Interviewer: The target is a transposase IS200-like domain-containing protein from the Patescibacteria group: MSIRTVNFVPNEFYHIYNRGNNKNLIFHDNSDYHRLLKLLYTANSMKNLVIRDFSKTIYQLERGERLVSIGAYCFMPNHFHLLLTPTKNGNITKFMHKLCTSYSMYYNNKYMRTGKLFEDKFKSEHADSDRYLKYLFSYIHLNPLKIIDKDWKNKNIKKLGVDFLSNYKFSSYIDYLGKDRDDKIILNRVDFPNYFPTEHSFKTEIIDWLQPA

The starting nanobody, numbered sequentially, is: QVQLVESGGGLVQAGGSLRLSCAASRYIFNILAMAWFRRAPGKEREFVAAILRGPDFTYYADSVKGRFTISRDHAKNTVSLQMNSLRPEDTAVYYCAINLSNPSLPYGEAYNYWGQGTRVTVSA

Here is the predicted structure of the unmutated complex.
């Protein structure tokens, strides 16, 4: 088994993503998406929490110290993206192992399957400049547009794109729009550069991406 | 070998309603989306509606938004289309389609399996 050679360093930012083995779907109904969403919260703990009920009150669970800060996320049918910074060296890897293991156990039990759900290693990219880090916020939040049109960048889909993203509950996009939902507690926005100080500035940035050059 | 069979088509007067259903001959586990397309006489096939399997997210062509509702049966790989406030321009053969894993839901090329169609005729 290969071991990562790159340490994930505190106060540095990383694009983290993983995909279903053989590009298979990892979600088959709303409950599957909601399970991974809640696991972003419960796996983000130095404690080894035993969770028996993933109800709406899961966000009241006392986690103690977090493993990571989460700046953005989106769930795609066969993969997911996170924007992370670790609280200590090694904590991204620990968080990802807890997250993916817990979801795989849920998935395999629910669908009566065995074996690996995810590819062997999650992928990572270091966001080593403000320009690239700011870009990643847009990339992650715009990524669900590929569901409706994989070539959306080359088209004027402003109205359709805004409507779709505003109704897609499995990304942090709607939290940056200021929607008051329980899931907003997943994000740790104060630990990231304040590129979008207002909901308006965030919306303006997204709208600029949706317009052709 | 998967075959999709549509049902529920027929003749209806303008303003009326129909409910289309689609069943697969075998269970398919990895489905990204199920959709309805239609082809009016003399016209190209056009997108009507899609529903994502994972999230119950629905997507409609502008021409049917607010009048048609796509839904699926949680226990089976079946999809339905409730068509209300029907207009003569809705007259077409309606096709069910299943998308296994391809992005771009409104595009027919994304769909792996197709039904033979069911005719809907809306009289004035």
């Amino acid at each position: 088994m290969s071991i990562r050679t790159v340490n994930f360093v505190p106060n540095e930012f990383y694009h983290i993503y993983n995909r279903g083995n053989n590009k298979n779907l990892i979600f088959h109904d709303n409950s599957d998406y909601h399970r991974l969403l809640k696991l972003l919260y419960t796996a983000n703990s130095m404690k080894n929490l035993v969770i028996r009920d993933f109800s709406k009150t899961i966000y009241q669970l006392e986690r103690g110290e977090r493993l990571v800060s989460i700046g953005a996320y989106c769930f795609m049918p066969n993969h997911f993206h996170l924007l992370l910074t670790p609280t200590k060296n090694g904590n991204i890897t620990k968080f990802m192992h807890k997250l993916c293991t817990s979801y795989s156990m849920y998935y395999n039990n629910k669908y009566m399957r065995t074996g690996k759900l995810f590819e062997d290693k999650f992928k990572s990219e270091h966001a080593d400049s403000d320009r690239y880090l700011k870009y990643l916020f847009s990339y992650i939040h715009l990524n669900p547009l590929k569901i409706i049109d994989k070539d959306w960048k080359n088209k004027n889909i402003k109205k359709l794109g805004v409507d779709f993203l505003s109704n897609y509950k499995f990304s942090s996009y709607i939290d940056y729009l200021g929607k008051d939902r329980d899931d907003k507690i997943i994000l740790n926005r104060v630990d990231f550069p304040n590129y979008f100080p207002t909901e308006h500035s965030f919306k303006t940035e997204i709208i600029d991406w949706l317009q052709p050059a | 070998q998967v075959q999709l069979v549509e049902s529920g088509g027929g003749l209806v007067q303008a303003g009326g309603s129909l409910r289309l259903s689609c069943a697969a001959s075998r269970y398919i586990f990895n489905i990204l989306a199920m959709a309805w397309f239609r082809r009016a006489p003399g016209k190209e096939r056009e997108f009507v509606a899609a529903i994502l399997r994972g999230p119950d997210f629905t997507y409609y062509a502008d021409s049917v938004k607010g009048r048609f509702t796509i839904s699926r049966d949680h226990a089976k790989n079946t999809v339905s289309l409730q068509m209300n406030s029907l207009r003569p321009e809705d007259t077409a053969v309606y096709y069910c389609a299943i998308n296994l894993s391809n992005p771009s839901l409104p595009y027919g090329e994304a769909y792996n399996y197709w039904g033979q169609g069911t005719r809907v005729t809306v009289s004035a």

Designer: All the structures and binding outcomes here are computed rather than measured.

Interviewer: In the binder, CDR2's P55 rests on target Y33, Y168 and F170, and F57 on target F164, while CDR3's L100 grazes target L25. Does P55E+F57R+L100F improve or spoil binding?

Designer: It badly spoils predicted binding. No reliable pose emerges, so I can only infer that two charges suit this aromatic patch poorly.

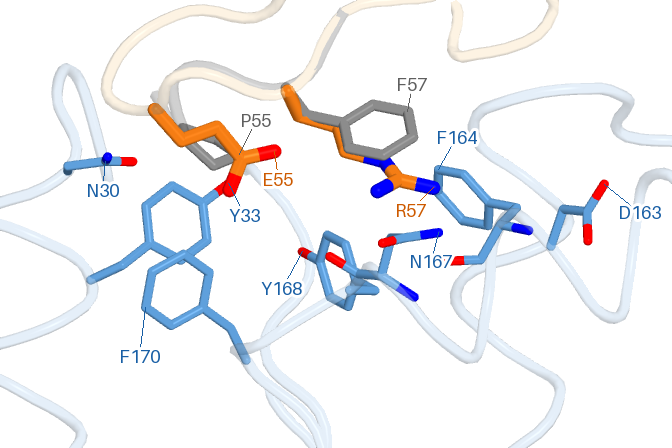
P55E and F57R are laid onto the parent's pose near target Y33, F164, Y168 and F170, with old side chains gray, new ones orange and target residues blue. In every panel, a dashed line is a polar contact in that particular model; the discussion ignores those that don't recur across predictions.

Interviewer: CDR1's F29 lies against target H28, Y107, Y111 and R113. In CDR2, G54 skims target H28, D29, N30 and Y33, and Y59 meets target L160. Is F29M+G54I+Y59S an upgrade over the parent sequence?

Designer: No, it's a large predicted downgrade, again without a dependable pose. Losing two aromatic rings could hurt, as could crowding the glycine's position.

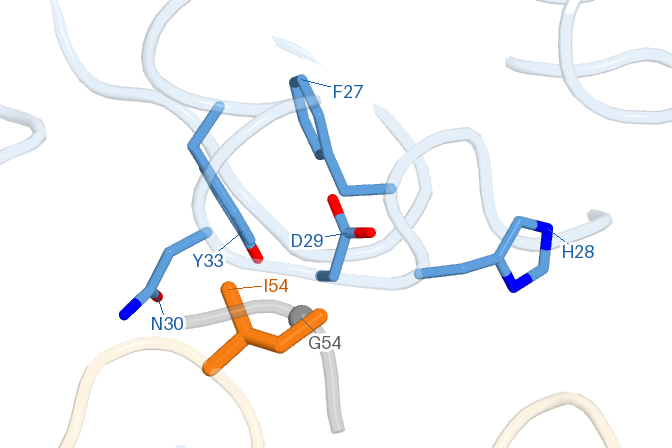
G54I is shown beside target H28, D29, N30 and Y33.

Interviewer: G54N+L100Y+P103Y replaces three lightly engaged binder residues, including CDR3's P103, which brushes target K146, I147 and K150. Is it predicted to be an improvement?

Designer: No, a big step backward. All three side chains grow, but with no trustworthy pose, the contacts can't say which is responsible.

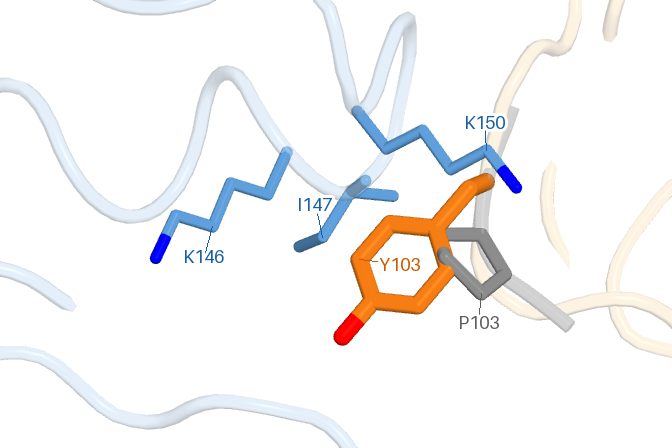
P103Y is shown with target K146, I147 and K150.

Interviewer: The binder's own N30, in CDR1, grazes target L25 and H28. Its Y107, in CDR3, leans on target D149 and hydrogen-bonds to D149 and K155. Does N30Y+Y107F help or hurt?

Designer: It hurts predicted binding greatly. Binder Y30 settles against target H28, but F107 hardly reaches its partners, and F29 loses target R113. Removing the tyrosine hydroxyl, which bonds to both charged residues, is a plausible cause.

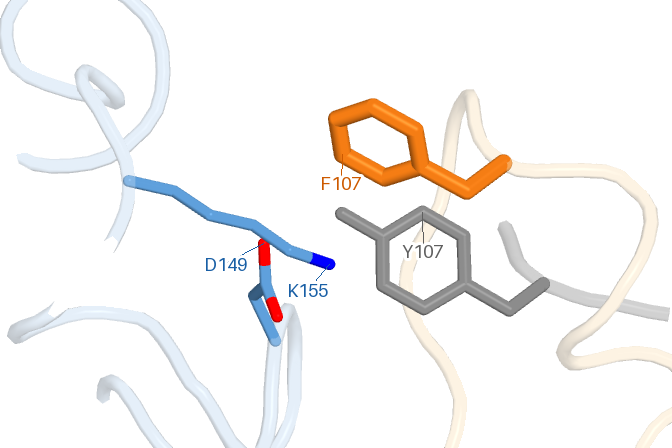
Binder Y107F is shown with target D149 and K155.

Interviewer: F29L+D56L changes the binder ring that meets target H28, Y107, Y111 and R113, plus a CDR2 aspartate just touching target N30. Is that an upgrade?

Designer: No, it's a predicted downgrade. Binder L56 gains a backbone hydrogen bond to target N30, and L105 one to target I148, but L29 keeps only target H28 and Y111. Leucine may cover that patch less well than a broad ring.

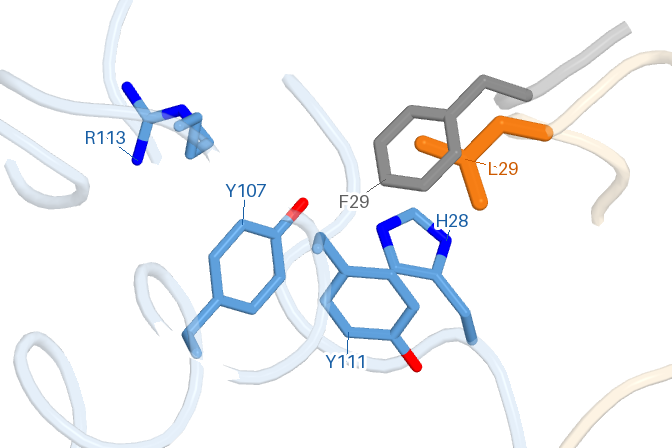
F29L is shown with target H28, Y107, Y111 and R113.

Interviewer: What about P103F alone, replacing the binder proline that brushes target K146, I147 and K150? Is it expected to improve on the parent sequence?

Designer: Yes, an improvement, and it is carried forward. F103 presses against those three and also target M76, P77 and H79, while binder Y59 picks up target I148. The ring seems to fill space between two target segments that proline leaves open. That suggests the earlier variant with tyrosine here suffers from its other mutations or the added hydroxyl.

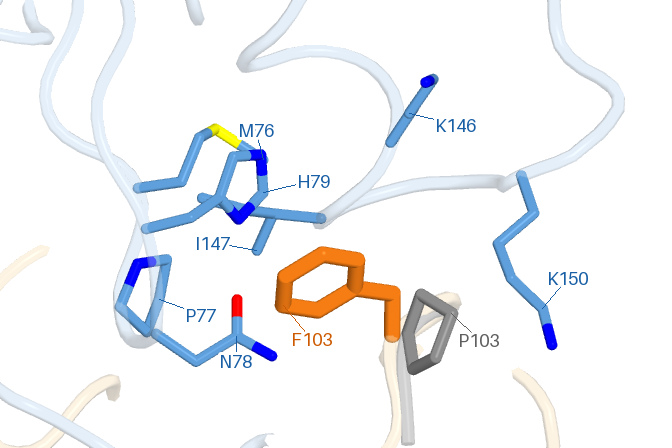
P103F is shown among target M76, P77, H79, K146, I147 and K150.

Interviewer: In CDR2, L52 touches target I147, and F57 now touches target F164 and N167. CDR3's L105 rests on target I147 and pairs its backbone with I147 and I148. Does L52I+F57L+L105I improve or spoil binding?

Designer: It improves predicted binding, and all three join the parent sequence. Binder I52 adds target F164, L57 adds target Y168, and I105 trades its backbone bond with target I148 for packing there. Binder G54 gains a hydrogen bond to target N30 as D56 loses one, and P55 leaves target Y168. The hydrophobic shapes probably fit better together, though no single mutation can take the credit.

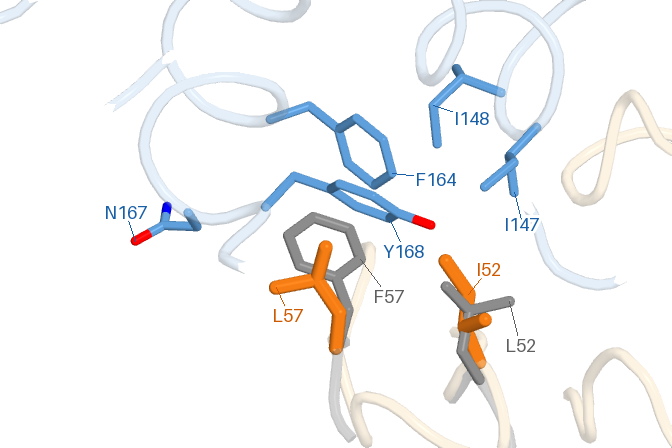
F57L and L52I are shown with target I147, F164, N167 and Y168.

Interviewer: Binder G54 bonds through its backbone to target N30, and CDR3's S104 hydrogen-bonds to the backbone of target K146, I147 and K150. Is G54N+S104G an upgrade?

Designer: No, it's a steep predicted downgrade. N54 contacts target F27, H28 and Y33 in place of N30, and G104 keeps only the bond to target I147. Contacts gained elsewhere apparently can't make up for disturbing both sets of bonds.

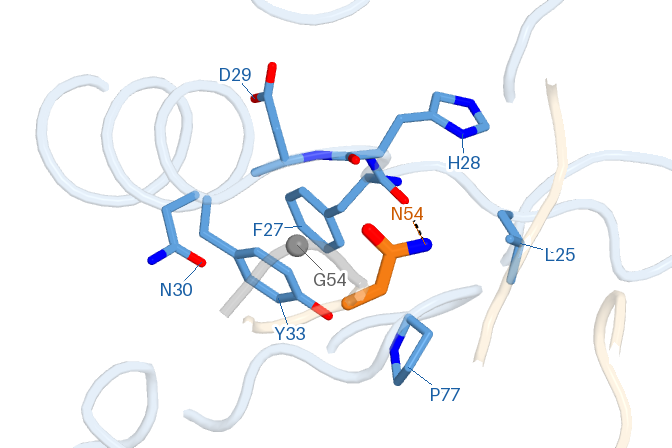
G54N is shown with target F27, H28, N30 and Y33.

Interviewer: CDR1's L32 sits on target P77. In CDR3, I105 bonds to target I147 and nestles against I147 and I148, and P106 touches target I148. Is L32I+I105N+P106I a predicted improvement?

Designer: No, a long step backward. Binder I106 gains a backbone bond with target I148, but I32 shifts to target L25 and N105 to target D149. Binder I52 also loses target F164. A polar asparagine likely makes a poor partner for the two target isoleucines.

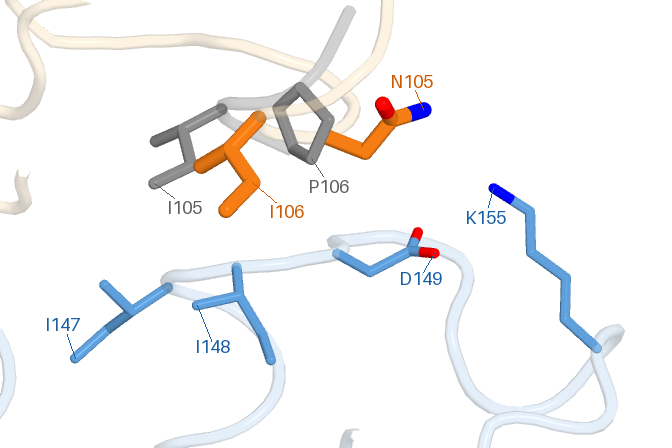
I105N and P106I are shown with target I147, I148 and D149.

Interviewer: Binder L57 lies against target F164, N167 and Y168, and I105 against target I147 and I148. Does L57R+I105L help or harm binding?

Designer: It harms modelled binding severely, even though R57 forms a salt bridge with target D163. R57 gives up target Y168, and L105 swaps packing on target I148 for a backbone bond. A charge pair may not repay the lost hydrophobic fit.

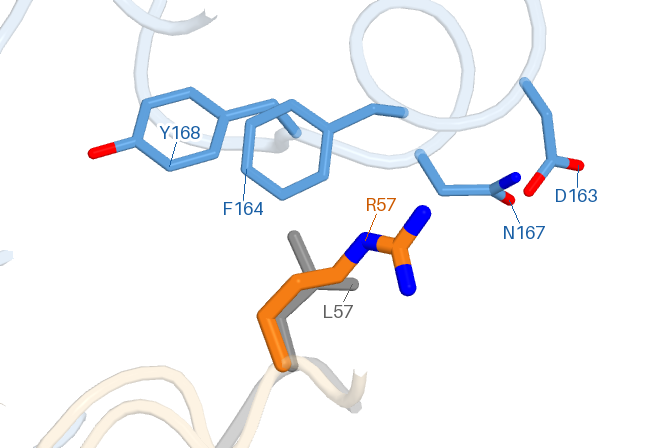
L57R is shown with target D163, F164, N167 and Y168.

Interviewer: CDR2's R53 hydrogen-bonds to the backbone of target H28, and binder S104 to that of target K146, I147 and K150. Is R53H+S104M an upgrade over the parent sequence?

Designer: No, it's a computed downgrade. H53 has no lasting target contact, and M104 lies against target D149 and K150 without serine's bonds. Histidine may lack the reach, and methionine has no hydroxyl to offer.

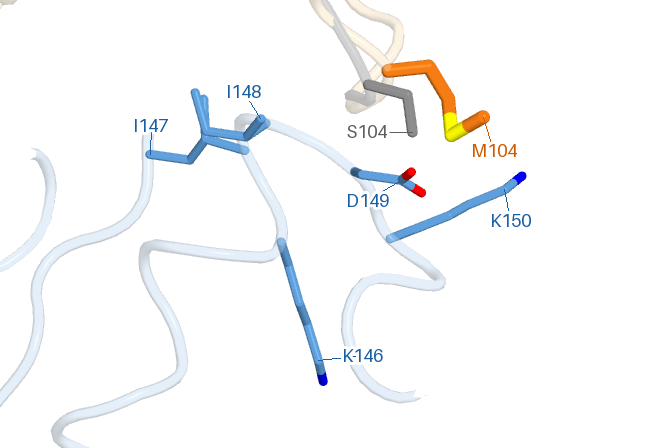
S104M is shown beside target K146 through K150.

Interviewer: I31Y+R53Y+S104E changes the same two hydrogen-bonding residues, plus CDR1's I31, which grazes target L25. Is it predicted to be an improvement?

Designer: No, a major step backward. Binder Y31 stays marginal, Y53 only skims target H28, and E104 touches target K150 but bonds only to I147. The lost hydrogen bonds seem to matter more than putting a negative charge near the target's lysines.

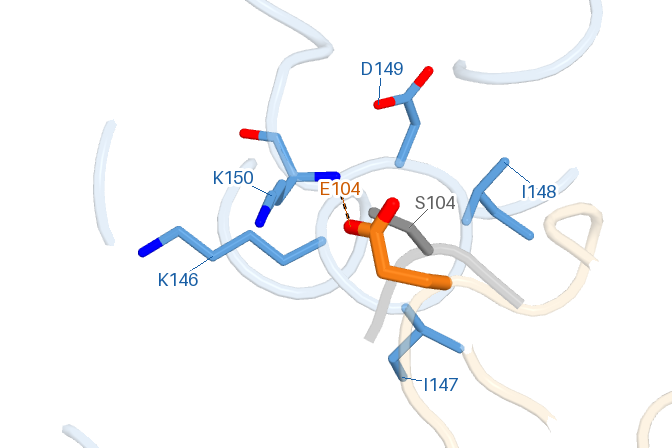
S104E is shown with target K146, I147, D149 and K150.

Interviewer: Binder F29 now meets target H28, Y111 and R113, while F103 spans target M76, P77, H79, K146, I147 and K150. Does F29Q+F103Y improve or spoil binding?

Designer: It spoils predicted binding. Q29 gains a backbone bond to target H28 but loses the other two partners, and Y103 loses target H79. Either reduction in aromatic contact could be responsible.

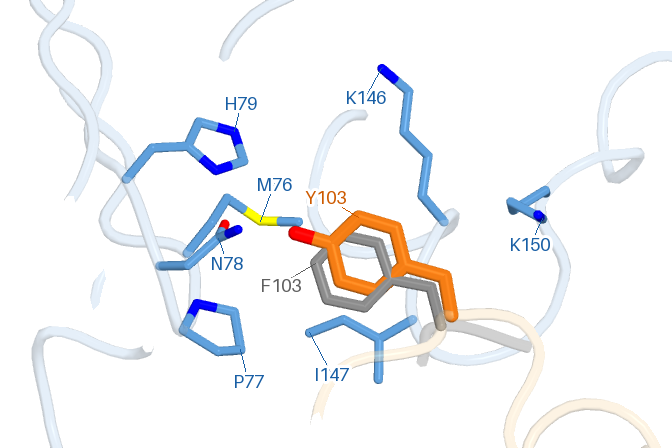
F103Y is shown among target M76, P77, H79, K146, I147 and K150.

Interviewer: L100V+F103P+I105L shortens the binder leucine near target L25, returns that spanning ring to proline, and changes the isoleucine on target I147 and I148 back to leucine. Is it an upgrade?

Designer: No, it's a large predicted downgrade. V100 remains peripheral, L105 again bonds to target I148 instead of packing there, and P103 merely brushes target K146, I147 and K150. Given the result for P103F alone, losing the ring is probably a major cost.

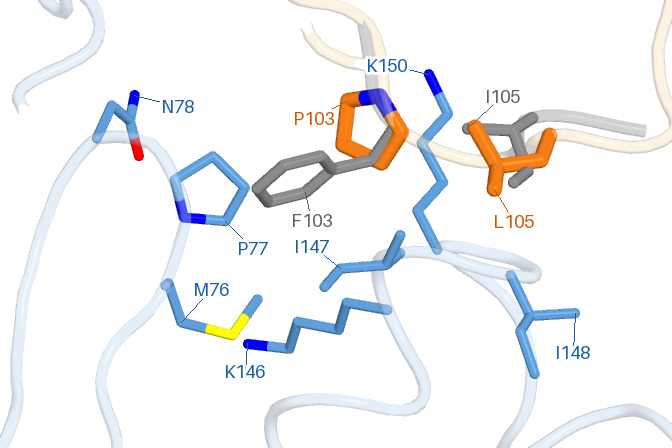
F103P and I105L are shown with target M76, P77, K146, I147, I148 and K150.

Interviewer: Binder I31 hardly reaches target L25, and P106 rests on target I148. Is I31M+P106T expected to be an improvement?

Designer: Yes, an improvement, and both enter the parent sequence. M31 still only grazes target L25, but T106 hydrogen-bonds to the backbone of target I148 through both backbone and side chain. Binder I105 also bonds to I148, F29 bonds to target H28 while losing R113, and framework K65 reaches target L160. Threonine supplies an amide hydrogen and a hydroxyl that proline lacks, a plausible explanation, though neither mutation appears alone.

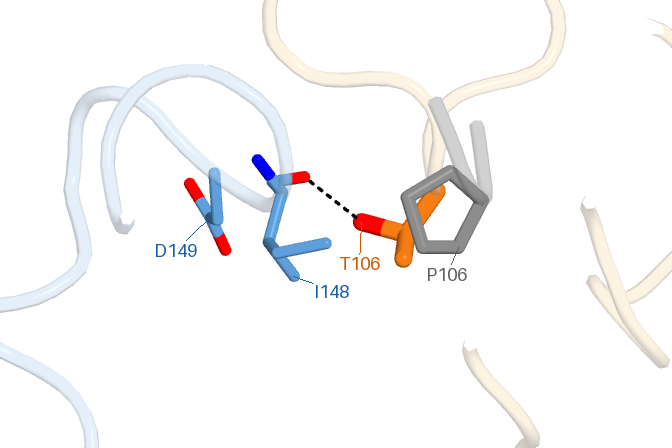
P106T is shown with target I148 and D149.

Interviewer: Binder I105 now has both packing and backbone bonds with target I147 and I148. Does I105V improve or spoil binding?

Designer: It seems to do neither in the predictions, so the parent sequence stays. V105 keeps the same contacts, suggesting that a smaller beta-branched side chain is enough.

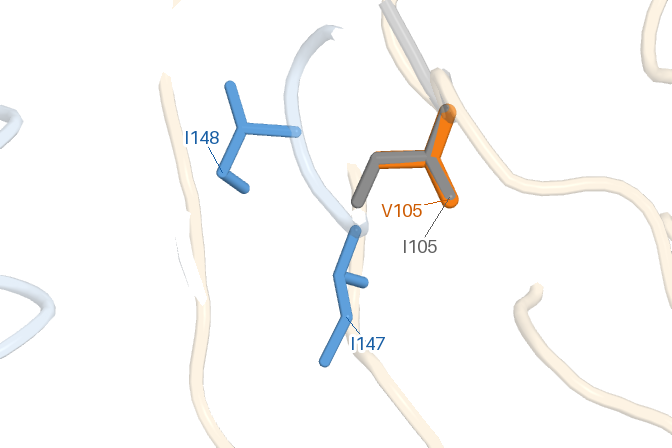
I105V is shown with target I147 and I148.

Interviewer: Which design comes out best overall?

Designer: The one carrying I31M+L52I+F57L+P103F+L105I+P106T. It is predicted to bind far better than the starting nanobody, with a confidently modelled interface.

Its sequence is: QVQLVESGGGLVQAGGSLRLSCAASRYIFNMLAMAWFRRAPGKEREFVAAIIRGPDLTYYADSVKGRFTISRDHAKNTVSLQMNSLRPEDTAVYYCAINLSNFSITYGEAYNYWGQGTRVTVSA

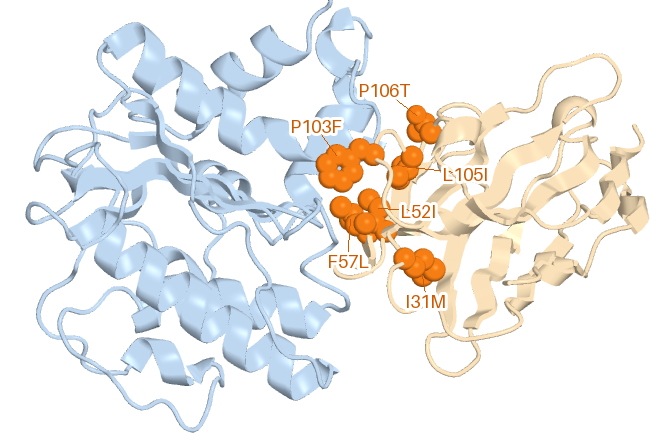
The whole final complex is shown with the target pale blue, the binder pale orange and side chains that differ from the start as orange spheres.

Interviewer: What does this target want from a binder?

Designer: The predictions favor a CDR3 that hydrogen-bonds along the backbone of target K146 to K150. Phenylalanine at binder 103, reaching across to target M76, P77 and H79, is the one gain isolated on its own. After it they favor serine at 104, isoleucine or valine at 105, threonine at 106, and tyrosine at 107 for target D149 and K155.

In CDR2, they favor hydrophobic I52, P55, L57 and Y59 against the surface formed by target Y33, I147, I148, L160, F164, Y168 and F170, with binder R53 and G54 bonding to target H28 and N30. In CDR1, they favor aromatic F29 on target H28 and Y111, and L32 on target P77.

Variants that put charge at binder 55 or 57, enlarge G54, make 105 polar, or replace F29, R53, S104 or Y107 are all predicted to bind worse. Those mutations always come with others, so each is a caution rather than a rule.